Student: I have two starting sequences, and I want to learn what makes one design better than another. The target is the signal recognition particle 19 kDa protein from Methanobrevibacter, possibly just one domain of it: MKDVMIWPIYLDAEKSLNEGRKISKEYAILEPRIKEIVKATQRLKYKYYAEEDKAYPGEWYNKSGRIIITSDDSKKEILINLSNTIKQMRKNKKNNRHNKKDKKARKRR
The binder is a nanobody of 115 residues: QVQLVESGGGLVQAGGSLRLSCAASGFDGKYNWIYWYRQAPGKEREWVAAILPSRGVTEYADSVKGRFTISRDNAKNTVYLQMNSLKPEDTAVYYCYVDYGGDYWGQGTQVTVSA

Predicted structure:
Amino acid sequence: MKDVMIWPIYLDAEKSLNEGRKISKEYAILEPRIKEIVKATQRLKYKYYAEEDKAYPGEWYNKSGRIIITSDDSKKEILINLSNTIKQMRKNKKNNRHNKKDKKARKRR
Amino acid sequence: QVQLVESGGGLVQAGGSLRLSCAASGFDGKYNWIYWYRQAPGKEREWVAAILPSRGVTEYADSVKGRFTISRDNAKNTVYLQMNSLKPEDTAVYYCYVDYGGDYWGQGTQVTVSA
């Protein structure tokens, strides 16, 4: 098992590979936030700790935070799992508003 | 082409079991959350279970917890739904679903549970 350091910029669709993105744009997400990454990490049952006050080198003014994951999964696999889980969490948040409407309609039936 | 194909549905007596399969093609399903939904006649489609195959992490609707098990075989790019202790209210068309840059649904497989 290895400790894998992960910065939010690694997942960022608005950053180039030279700027820090570590996955293709197909998997990347807009404005990844440390709290989303922590929540996705928990859902994926990774062993981890987070340091929310750290800034990525080259973005010293932006304390984006970072997460350290301990796993046998490769860094690329971890990043893809996190990104796809965040995408689904964002979609579920939107669907929860829709599902509340559906449950309300079902009760009236 | 992204495709999901369900199979394994049929007619079964209450208390029985069935195993559904969802074969994915045109993409690597290992890294995508894959879902089972069901739709009974006259009702809205409802979520049943979910898995992220790469991690084997699973989630279940309350109505099926303890009776249904979602699993995967990554070598076959396939997800399964083992349905035990089936009840007549489980009667529905079962669909698998993935969000892969868009919504992709299988054609569905009918499960009918007789009293």
Where does the nanobody sit?

Tutor: Mostly on target helices, at Arg43, Leu44, Glu77, Ile80, Asn81, Asn84, Thr85, Lys87, Gln88, Lys91 and Asn92. Nearby loops add Glu26, Tyr27, Lys45, Tyr46 and Asp73, and a strand adds Ser71. The target is rich in lysine and arginine, as suits a protein that binds RNA. All the structures and outcomes we discuss are computed predictions; none has been measured in a laboratory.

In the starting model, binder CDR1 residues Tyr31, Trp33 and Tyr35 meet Glu77, Ile80, Asn84, Thr85 and Gln88. From CDR2, Leu52 and Val57 cover Leu44, Arg55 reaches Asp73, and Glu59 pairs with Arg43. From CDR3, Asp99 and Asp103 pair with Lys91, Tyr97 hydrogen-bonds to Lys91, and Tyr100 hydrogen-bonds to Glu26.

Student: The first design changes p.Val57Ile in CDR2 and p.Tyr100Arg in CDR3. How does it compare with the template?

Tutor: It ranks worse, so the template stays. Ile57 still packs against the target's Leu44 and Lys45, as Val57 does. Arg100 makes only marginal contact with Glu26, where Tyr100 has a hydrogen bond, and the binder's Leu52 loses its contact with Leu44. The opposite charges of Arg100 and Glu26 might suggest a salt bridge, but none appears. The two changes come together, so neither can be blamed alone.

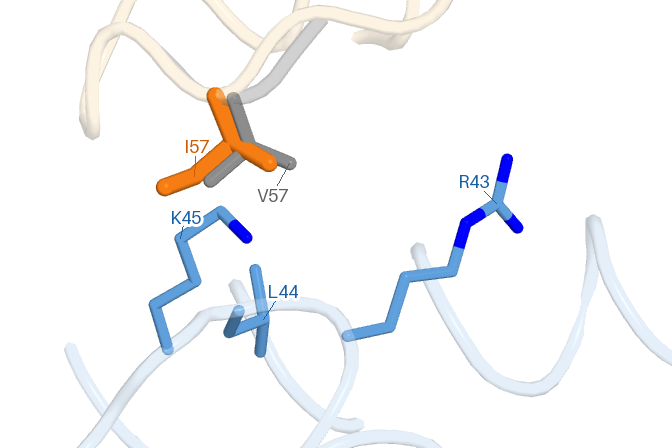
Close-up of p.Val57Ile, with the old side chain gray, the new one orange, and the target's Arg43, Leu44 and Lys45 blue. Dashes in these pictures mark polar contacts in a single prediction; a bond that most other predictions lack is treated as absent in the text.

Student: What about p.Asp99Asn with p.Asp103His, both in CDR3?

Tutor: Predicted affinity decreases greatly, and the template is kept. In the template, both aspartates form salt bridges with the target's Lys91. With the changes in place, the model no longer settles on a reliable way to dock. A likely reason is that Lys91 loses two negative partners at once, though the pair can't tell us which loss matters more.

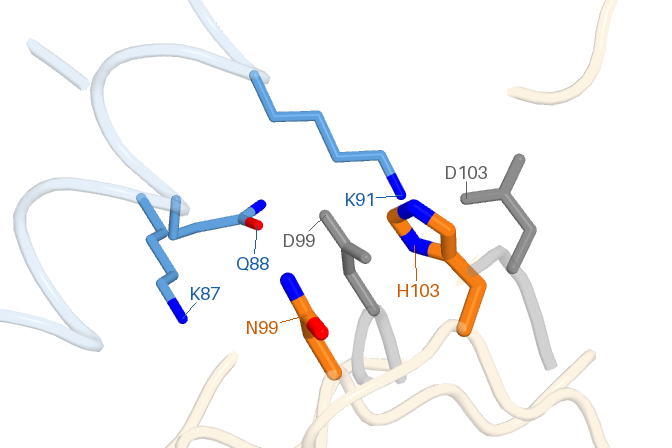
Close-up of p.Asp99Asn and p.Asp103His, with the target's Lys87, Gln88 and Lys91.

Student: Next is a single change in CDR2, p.Leu52Thr.

Tutor: This one is expected to be a weaker binder, and the template is unchanged. Leu52 packs on the target's Leu44 and Asn81; Thr52 keeps Leu44 but loses Asn81. Threonine is smaller and more polar than leucine, so it probably covers this patch less well. Here the change stands alone, so the drop belongs to it.

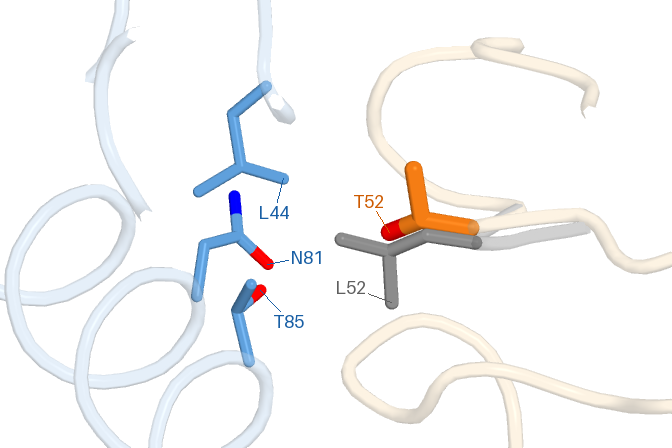
Close-up of p.Leu52Thr, with the target's Leu44, Asn81 and Thr85.

Student: Then p.Val57Thr in CDR2 together with p.Tyr97Asp in CDR3?

Tutor: The pair is predicted to be severely damaging, so we stay with the template. Val57 packs on Leu44 and Lys45, and Tyr97 hydrogen-bonds to Lys91. The changed design has no dependable docked arrangement to compare with that. An aspartate near Lys91 looks reasonable on charge alone, so the contacts don't explain the size of the fall.

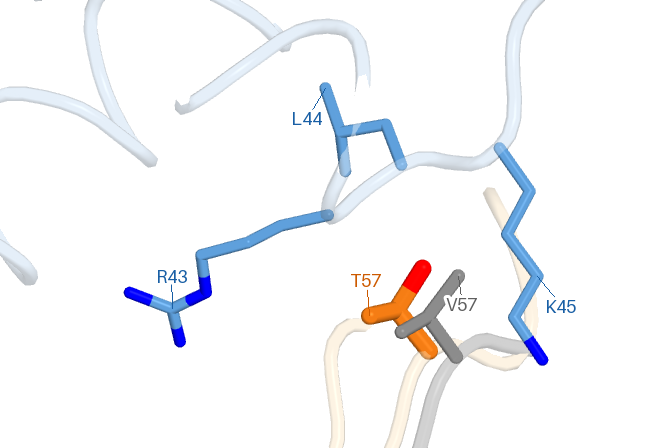
Close-up of p.Val57Thr, with the target's Arg43, Leu44 and Lys45.

Student: How does p.Val57Glu in CDR2 fare with p.Asp103Gln in CDR3?

Tutor: It ranks far worse, and the template remains in place. Glu57 does form a salt bridge with the target's Lys45, but Gln103 no longer holds Lys91. Elsewhere, Trp33 gains packing on Asn84, and Glu59 gains packing on Arg43 and a hydrogen bond to Gln88. Against that, Tyr35 loses its hydrogen bond to Gln88, and Leu52 loses both Leu44 and Asn81. My inference is that one new charge pair doesn't repay the lost one and the lost packing. The separate effects stay mixed.

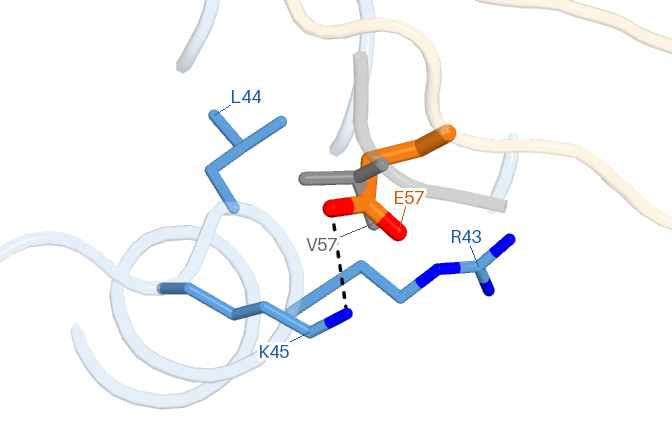
Close-up of p.Val57Glu, with the target's Arg43, Leu44 and Lys45.

Student: Now p.Tyr31Gly, alone, in CDR1.

Tutor: Predicted affinity decreases, and the template carries on as before. Tyr31 hydrogen-bonds to the target's Glu77, packs on Glu77 and Ile80, and makes a hydrogen bond to Asn84 through its own backbone. Gly31 keeps only that backbone bond. Since glycine has no side chain to offer, the loss probably reflects the missing tyrosine ring and hydroxyl.

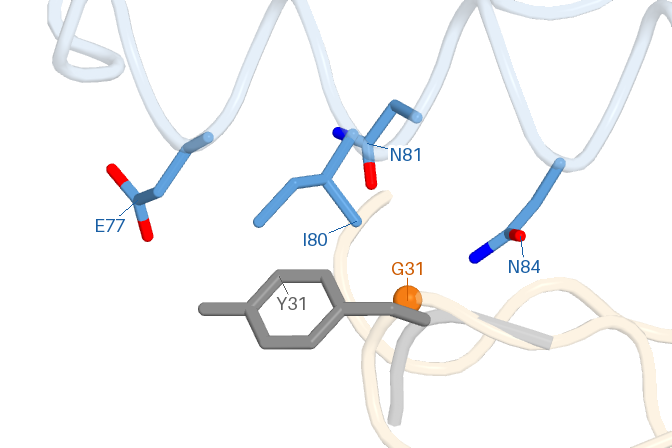
Close-up of p.Tyr31Gly, with the target's Glu77, Ile80, Asn81 and Asn84.

Student: And p.Tyr100Ile, alone, in CDR3?

Tutor: It is predicted to be tolerated, ranking about level with the template, which is not replaced. Tyr100 has a hydrogen bond to the target's Glu26, and Ile100 has no lasting contact with the target at all. That bond therefore seems to contribute little. It also suggests that losing it is not enough to explain the poor showing of the design with p.Tyr100Arg.

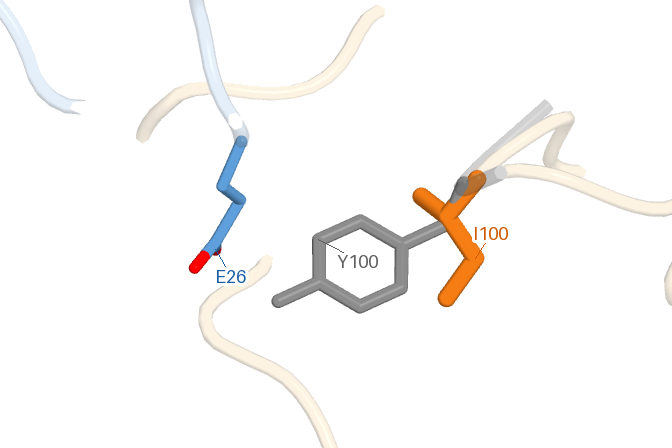
Close-up of p.Tyr100Ile, with the target's Glu26.

Student: The next design has one change in CDR3, p.Asp103Lys.

Tutor: It ranks worse than the template, which we keep. Asp103 forms a salt bridge with the target's Lys91, while Lys103 makes no stable contact. The probable reason is charge: two lysines repel each other where an aspartate and a lysine attract.

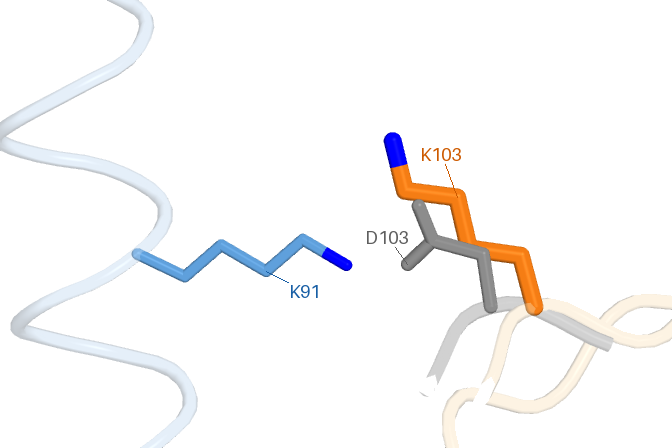
Close-up of p.Asp103Lys, with the target's Lys91.

Student: What happens with p.Tyr35Phe in CDR1 and p.Arg55Trp in CDR2?

Tutor: The outcome is a much weaker expected binder, so the template holds. Tyr35 packs on and hydrogen-bonds to the target's Gln88. Arg55 does more: its side chain hydrogen-bonds to the backbone of Leu44 and Lys45, packs on Tyr46, and forms a salt bridge with Asp73. After the changes, the predicted docking is too uncertain to read contacts from. Tryptophan has no positive charge for Asp73, and phenylalanine lacks tyrosine's hydroxyl; either loss, or both, may contribute.

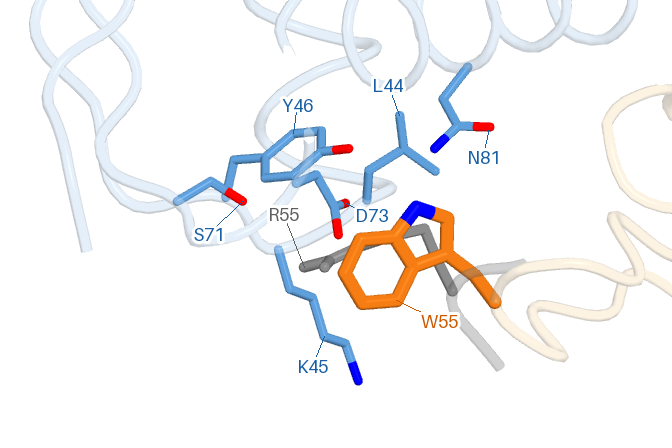
Close-up of p.Arg55Trp, with the target's Leu44, Lys45, Tyr46, Ser71, Asp73 and Asn81.

Student: Back to CDR3, with p.Asp99Tyr alone.

Tutor: This change is predicted to be advantageous, and the design becomes the new template. Asp99 gives up its salt bridge with the target's Lys91, and Tyr99 packs against that same lysine instead. Tyr35 moves its hydrogen bond from Gln88 to Arg43, Glu59 gains packing on Arg43, and Tyr97 loses its hydrogen bond to Lys91. A plausible reading is that a broad aromatic ring suits the long lysine side chain, while Asp103 still supplies a negative charge there.

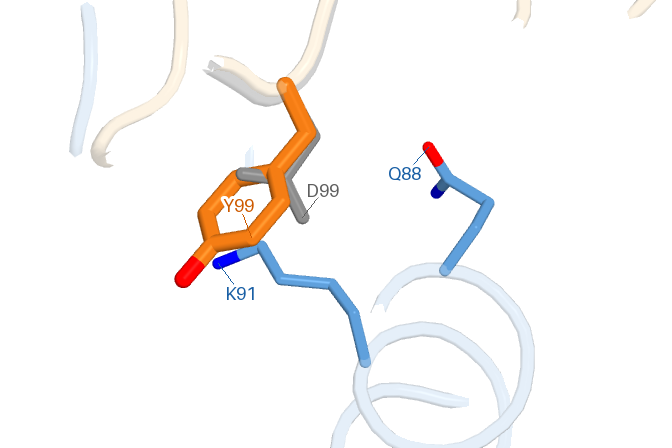
Close-up of p.Asp99Tyr, the old binder laid onto the new pose, with the target's Gln88 and Lys91.

Student: On that template, what do p.Val57Asp in CDR2 and p.Tyr104Ser in CDR3 do?

Tutor: They are predicted to be badly damaging together, and the Tyr99 design remains the template. Val57 packs on the target's Leu44 and Lys45, whereas Tyr104 has no stable target contact to lose. The new design yields no trustworthy docking. Aspartate is a poor match for greasy Leu44, which may be part of the reason, but the pairing leaves room for an effect of residue 104.

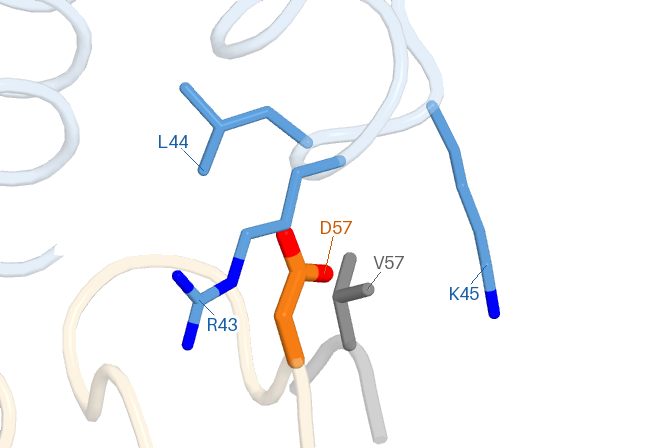
Close-up of p.Val57Asp, with the target's Arg43, Leu44 and Lys45.

Student: Next come p.Tyr97Arg and p.Tyr104Arg, both in CDR3.

Tutor: Predicted affinity decreases sharply; no new template here. The contacts at these positions hardly differ: Tyr97 grazes the target's Gln88 and Lys91, Arg97 grazes those and Asn92, and residue 104 has no steady contact either way. Elsewhere, Arg55 loses its hydrogen bond to the backbone of Lys45. The contacts alone don't account for so large a fall. Putting two more positive charges beside a strongly basic target may well be unfavorable.

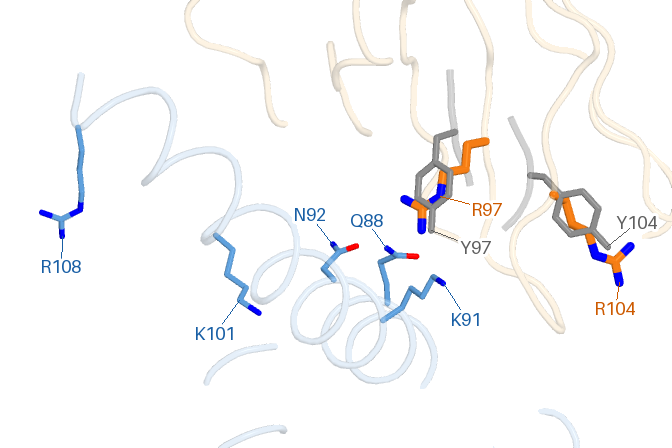
Close-up of p.Tyr97Arg and p.Tyr104Arg, with the target's Gln88, Lys91, Asn92, Lys101 and Arg108.

Student: Then p.Lys30Arg in CDR1 with p.Leu52Phe in CDR2?

Tutor: The design ranks better and takes over as the template. Residue 30 has no steady target contact before or after. Phe52 packs on the target's Leu44 and Asn81, just as Leu52 does, while Trp33 gains packing on Leu44 and Ser54 loses its hydrogen bond to Asn81. The larger aromatic side chain at 52 may fill the patch better, but nothing separates its effect from that of Arg30.

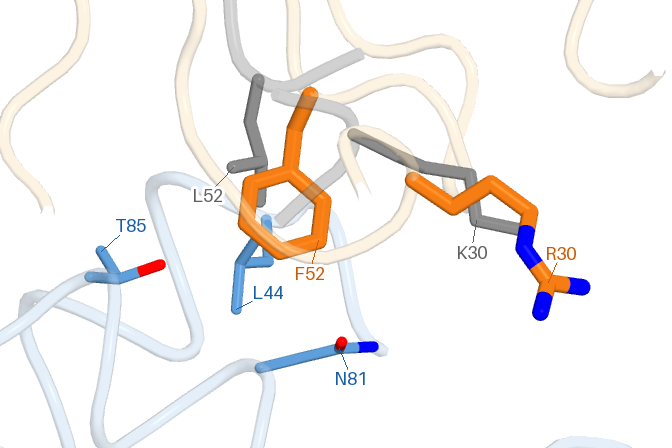
Close-up of p.Leu52Phe and p.Lys30Arg, with the target's Leu44, Asn81 and Thr85.

Student: Now a single CDR2 change, p.Glu59Gln.

Tutor: It is expected to be a weaker binder, so the Phe52 design stays as the template. Glu59 packs on the target's Arg43 and forms salt bridges with Arg43 and Arg109. Gln59 makes no lasting contact. Glutamine is close to glutamate in size but carries no charge, so the missing negative charge is the likely cause.

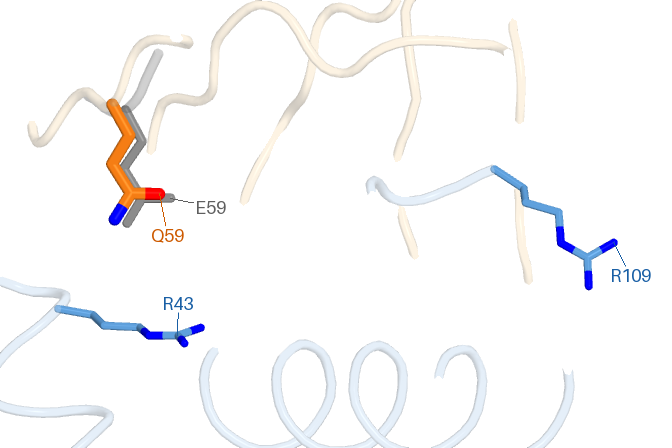
Close-up of p.Glu59Gln, with the target's Arg43 and Arg109.

Student: How about p.Asn32Tyr in CDR1 plus p.Ser54Gln in CDR2?

Tutor: Predicted affinity increases, and this design is the new template. Asn32 only brushes the target's Asn84, whereas Tyr32 packs on it. Ser54 has slight contact with Asn81; Gln54 hydrogen-bonds to both Asn81 and Asp73. Trp33 also gains packing on Gln88. Both new side chains are larger and reach more of the target, which may explain the gain, though how it divides between them is unknown.

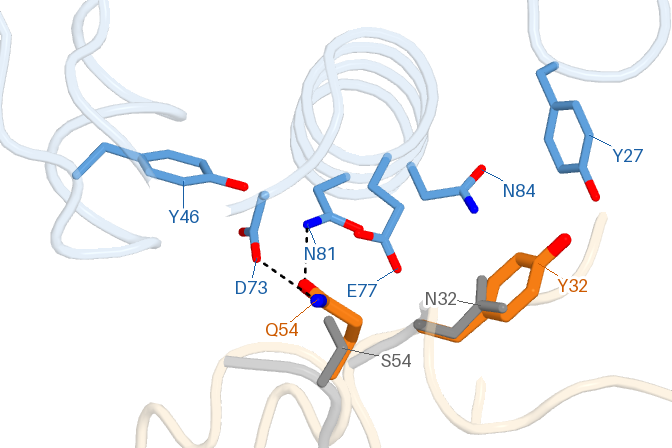
Close-up of p.Ser54Gln and p.Asn32Tyr, with the target's Tyr27, Tyr46, Asp73, Glu77, Asn81 and Asn84.

Student: On this template, consider p.Arg55Tyr in CDR2 and p.Tyr97Phe in CDR3.

Tutor: It ranks far worse, and the template does not move. Tyr55 is not idle: it packs on the target's Tyr46 and Asp73 and hydrogen-bonds to Tyr46, Asp73 and Asn81. What disappears is Arg55's salt bridge with Asp73 and its hydrogen bonds to the backbone of Leu44 and Lys45. Phe97 loses the faint touch that Tyr97 has on Gln88 and Lys91. Tyr31 also comes off Ile80, Gln54 loses Asp73, and Val57 loses Leu44. Tyrosine's lack of positive charge is a likely factor, but the pair isn't separated.

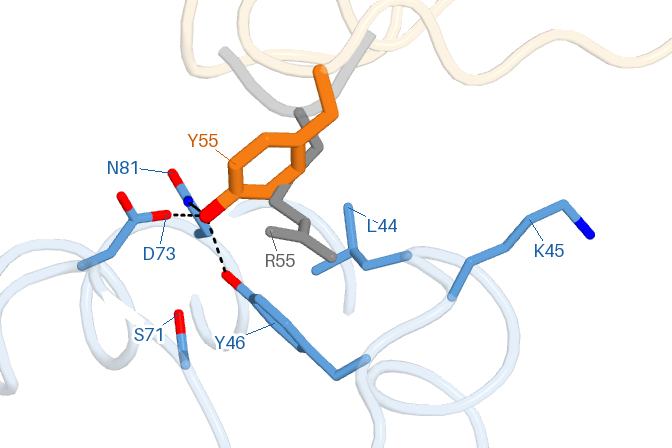
Close-up of p.Arg55Tyr, with the target's Leu44, Lys45, Tyr46, Ser71, Asp73 and Asn81.

Student: What do p.Glu59Asp in CDR2 and p.Tyr100Leu in CDR3 do together?

Tutor: The pair is predicted to be tolerated, with a ranking about equal to the template's, so it isn't carried forward. Asp59 loses Glu59's packing and salt bridge with the target's Arg43, Leu100 loses a faint touch on Glu26, and Tyr35 loses its hydrogen bond to Arg43. On contacts alone, I would expect a cost. Aspartate does keep the negative charge that glutamine lacks, which may be why this design holds up better than p.Glu59Gln.

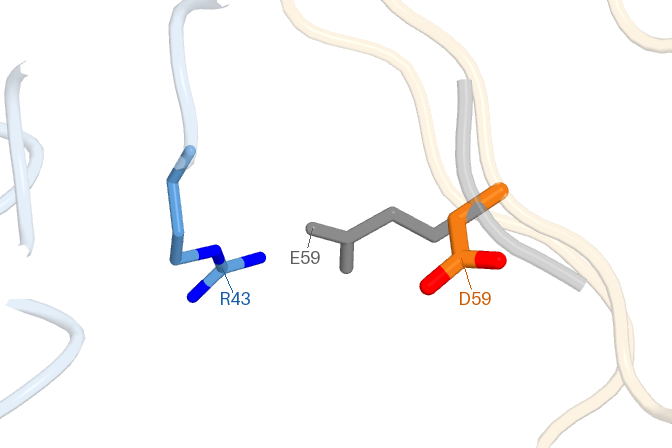
Close-up of p.Glu59Asp, with the target's Arg43.

Student: And p.Gln54His with p.Arg55Tyr, neighbors in CDR2?

Tutor: The prediction is strongly damaging, and the template stands. His54 swaps hydrogen bonds to the target's Asp73 and Asn81 for one to Glu77. Tyr55 again packs on Tyr46 and Asp73 and hydrogen-bonds to Tyr46, Asp73 and Asn81, without arginine's salt bridge or its bonds to the backbone of Leu44 and Lys45. Tyr31 loses Ile80 and Val57 loses Leu44. Losing the positive charge facing Asp73 again fits the result, although His54 may share the blame.

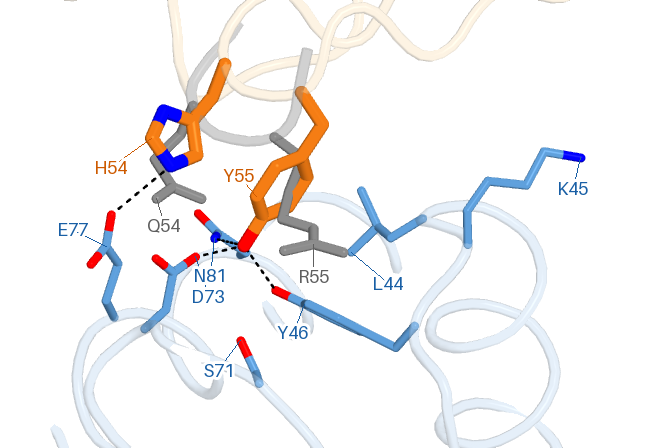
Close-up of p.Arg55Tyr and p.Gln54His, with the target's Leu44, Lys45, Tyr46, Ser71, Asp73, Glu77 and Asn81.

Student: Then p.Tyr31Ala in CDR1 with p.Val57Phe in CDR2?

Tutor: Predicted affinity decreases greatly, and the template is retained. Tyr31 hydrogen-bonds to the target's Glu77, packs on Ile80, and bonds to Asn84 through its backbone; Val57 packs on Leu44 and Lys45. No believable docking emerges for the changed design. Alanine removes most of the tyrosine side chain, which fits the weaker p.Tyr31Gly result. Phenylalanine may be too bulky at 57, but this pair can't show that.

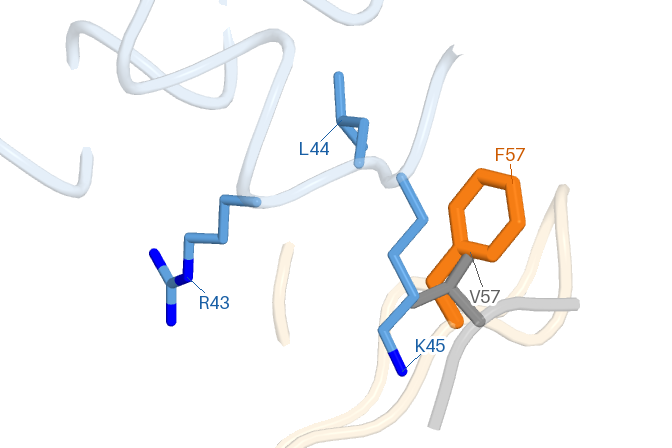
Close-up of p.Val57Phe, with the target's Arg43, Leu44 and Lys45.

Student: So which design ends up best?

Tutor: The current template, which carries p.Lys30Arg, p.Asn32Tyr, p.Leu52Phe, p.Ser54Gln and p.Asp99Tyr. It is predicted to rank far better than the starting nanobody: QVQLVESGGGLVQAGGSLRLSCAASGFDGRYYWIYWYRQAPGKEREWVAAIFPQRGVTEYADSVKGRFTISRDNAKNTVYLQMNSLKPEDTAVYYCYVYYGGDYWGQGTQVTVSA

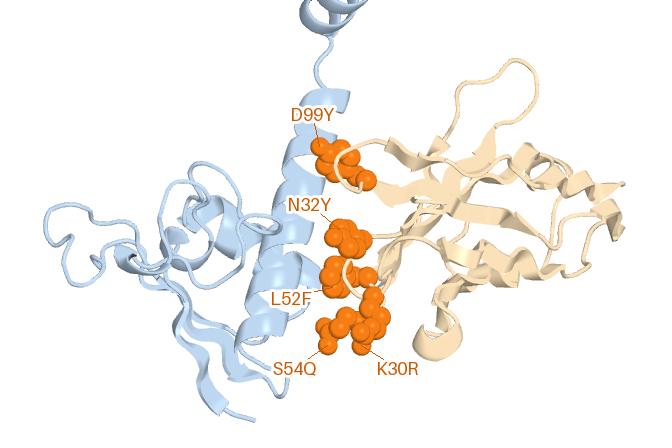
The whole final complex, with the target pale blue, the binder pale orange, and the side chains that differ from the start shown as orange spheres.

Student: What does this target want from a binder?

Tutor: The predictions favor matching each part of the site with its own chemistry.

Around Leu44 and Asn81, they favor a large hydrophobic side chain at binder position 52. Threonine ranks worse there, and phenylalanine belongs to a better design, though it arrives with Arg30. Valine is the safest choice at 57: isoleucine, threonine, glutamate, aspartate and phenylalanine all appear in weaker designs, but always beside another change.

For the charged groups, keep arginine at 55 to face Asp73; tryptophan and tyrosine there appear only in much weaker designs, each time with a partner change. Keep a negative charge at 59 for Arg43, since glutamine alone ranks worse. Keep aspartate at 103 for Lys91, since lysine alone ranks worse.

Aromatic residues suit two other places. Tyr31 earns its position against Glu77 and Ile80, and Tyr99 improves on aspartate beside Lys91. Tyr32 and Gln54 come as a favorable pair, so their shares are unknown.

Position 100 looks forgiving toward isoleucine, and probably leucine. Positions 97 and 104 are less clear: they touch the target little or not at all in the later templates, yet every change there sits in a much weaker pair.

Above all, avoid adding positive charge near this basic surface, and avoid trading away the charge partners of Asp73, Arg43 and Lys91 for a few new contacts. A new hydrogen bond or salt bridge doesn't guarantee a better prediction.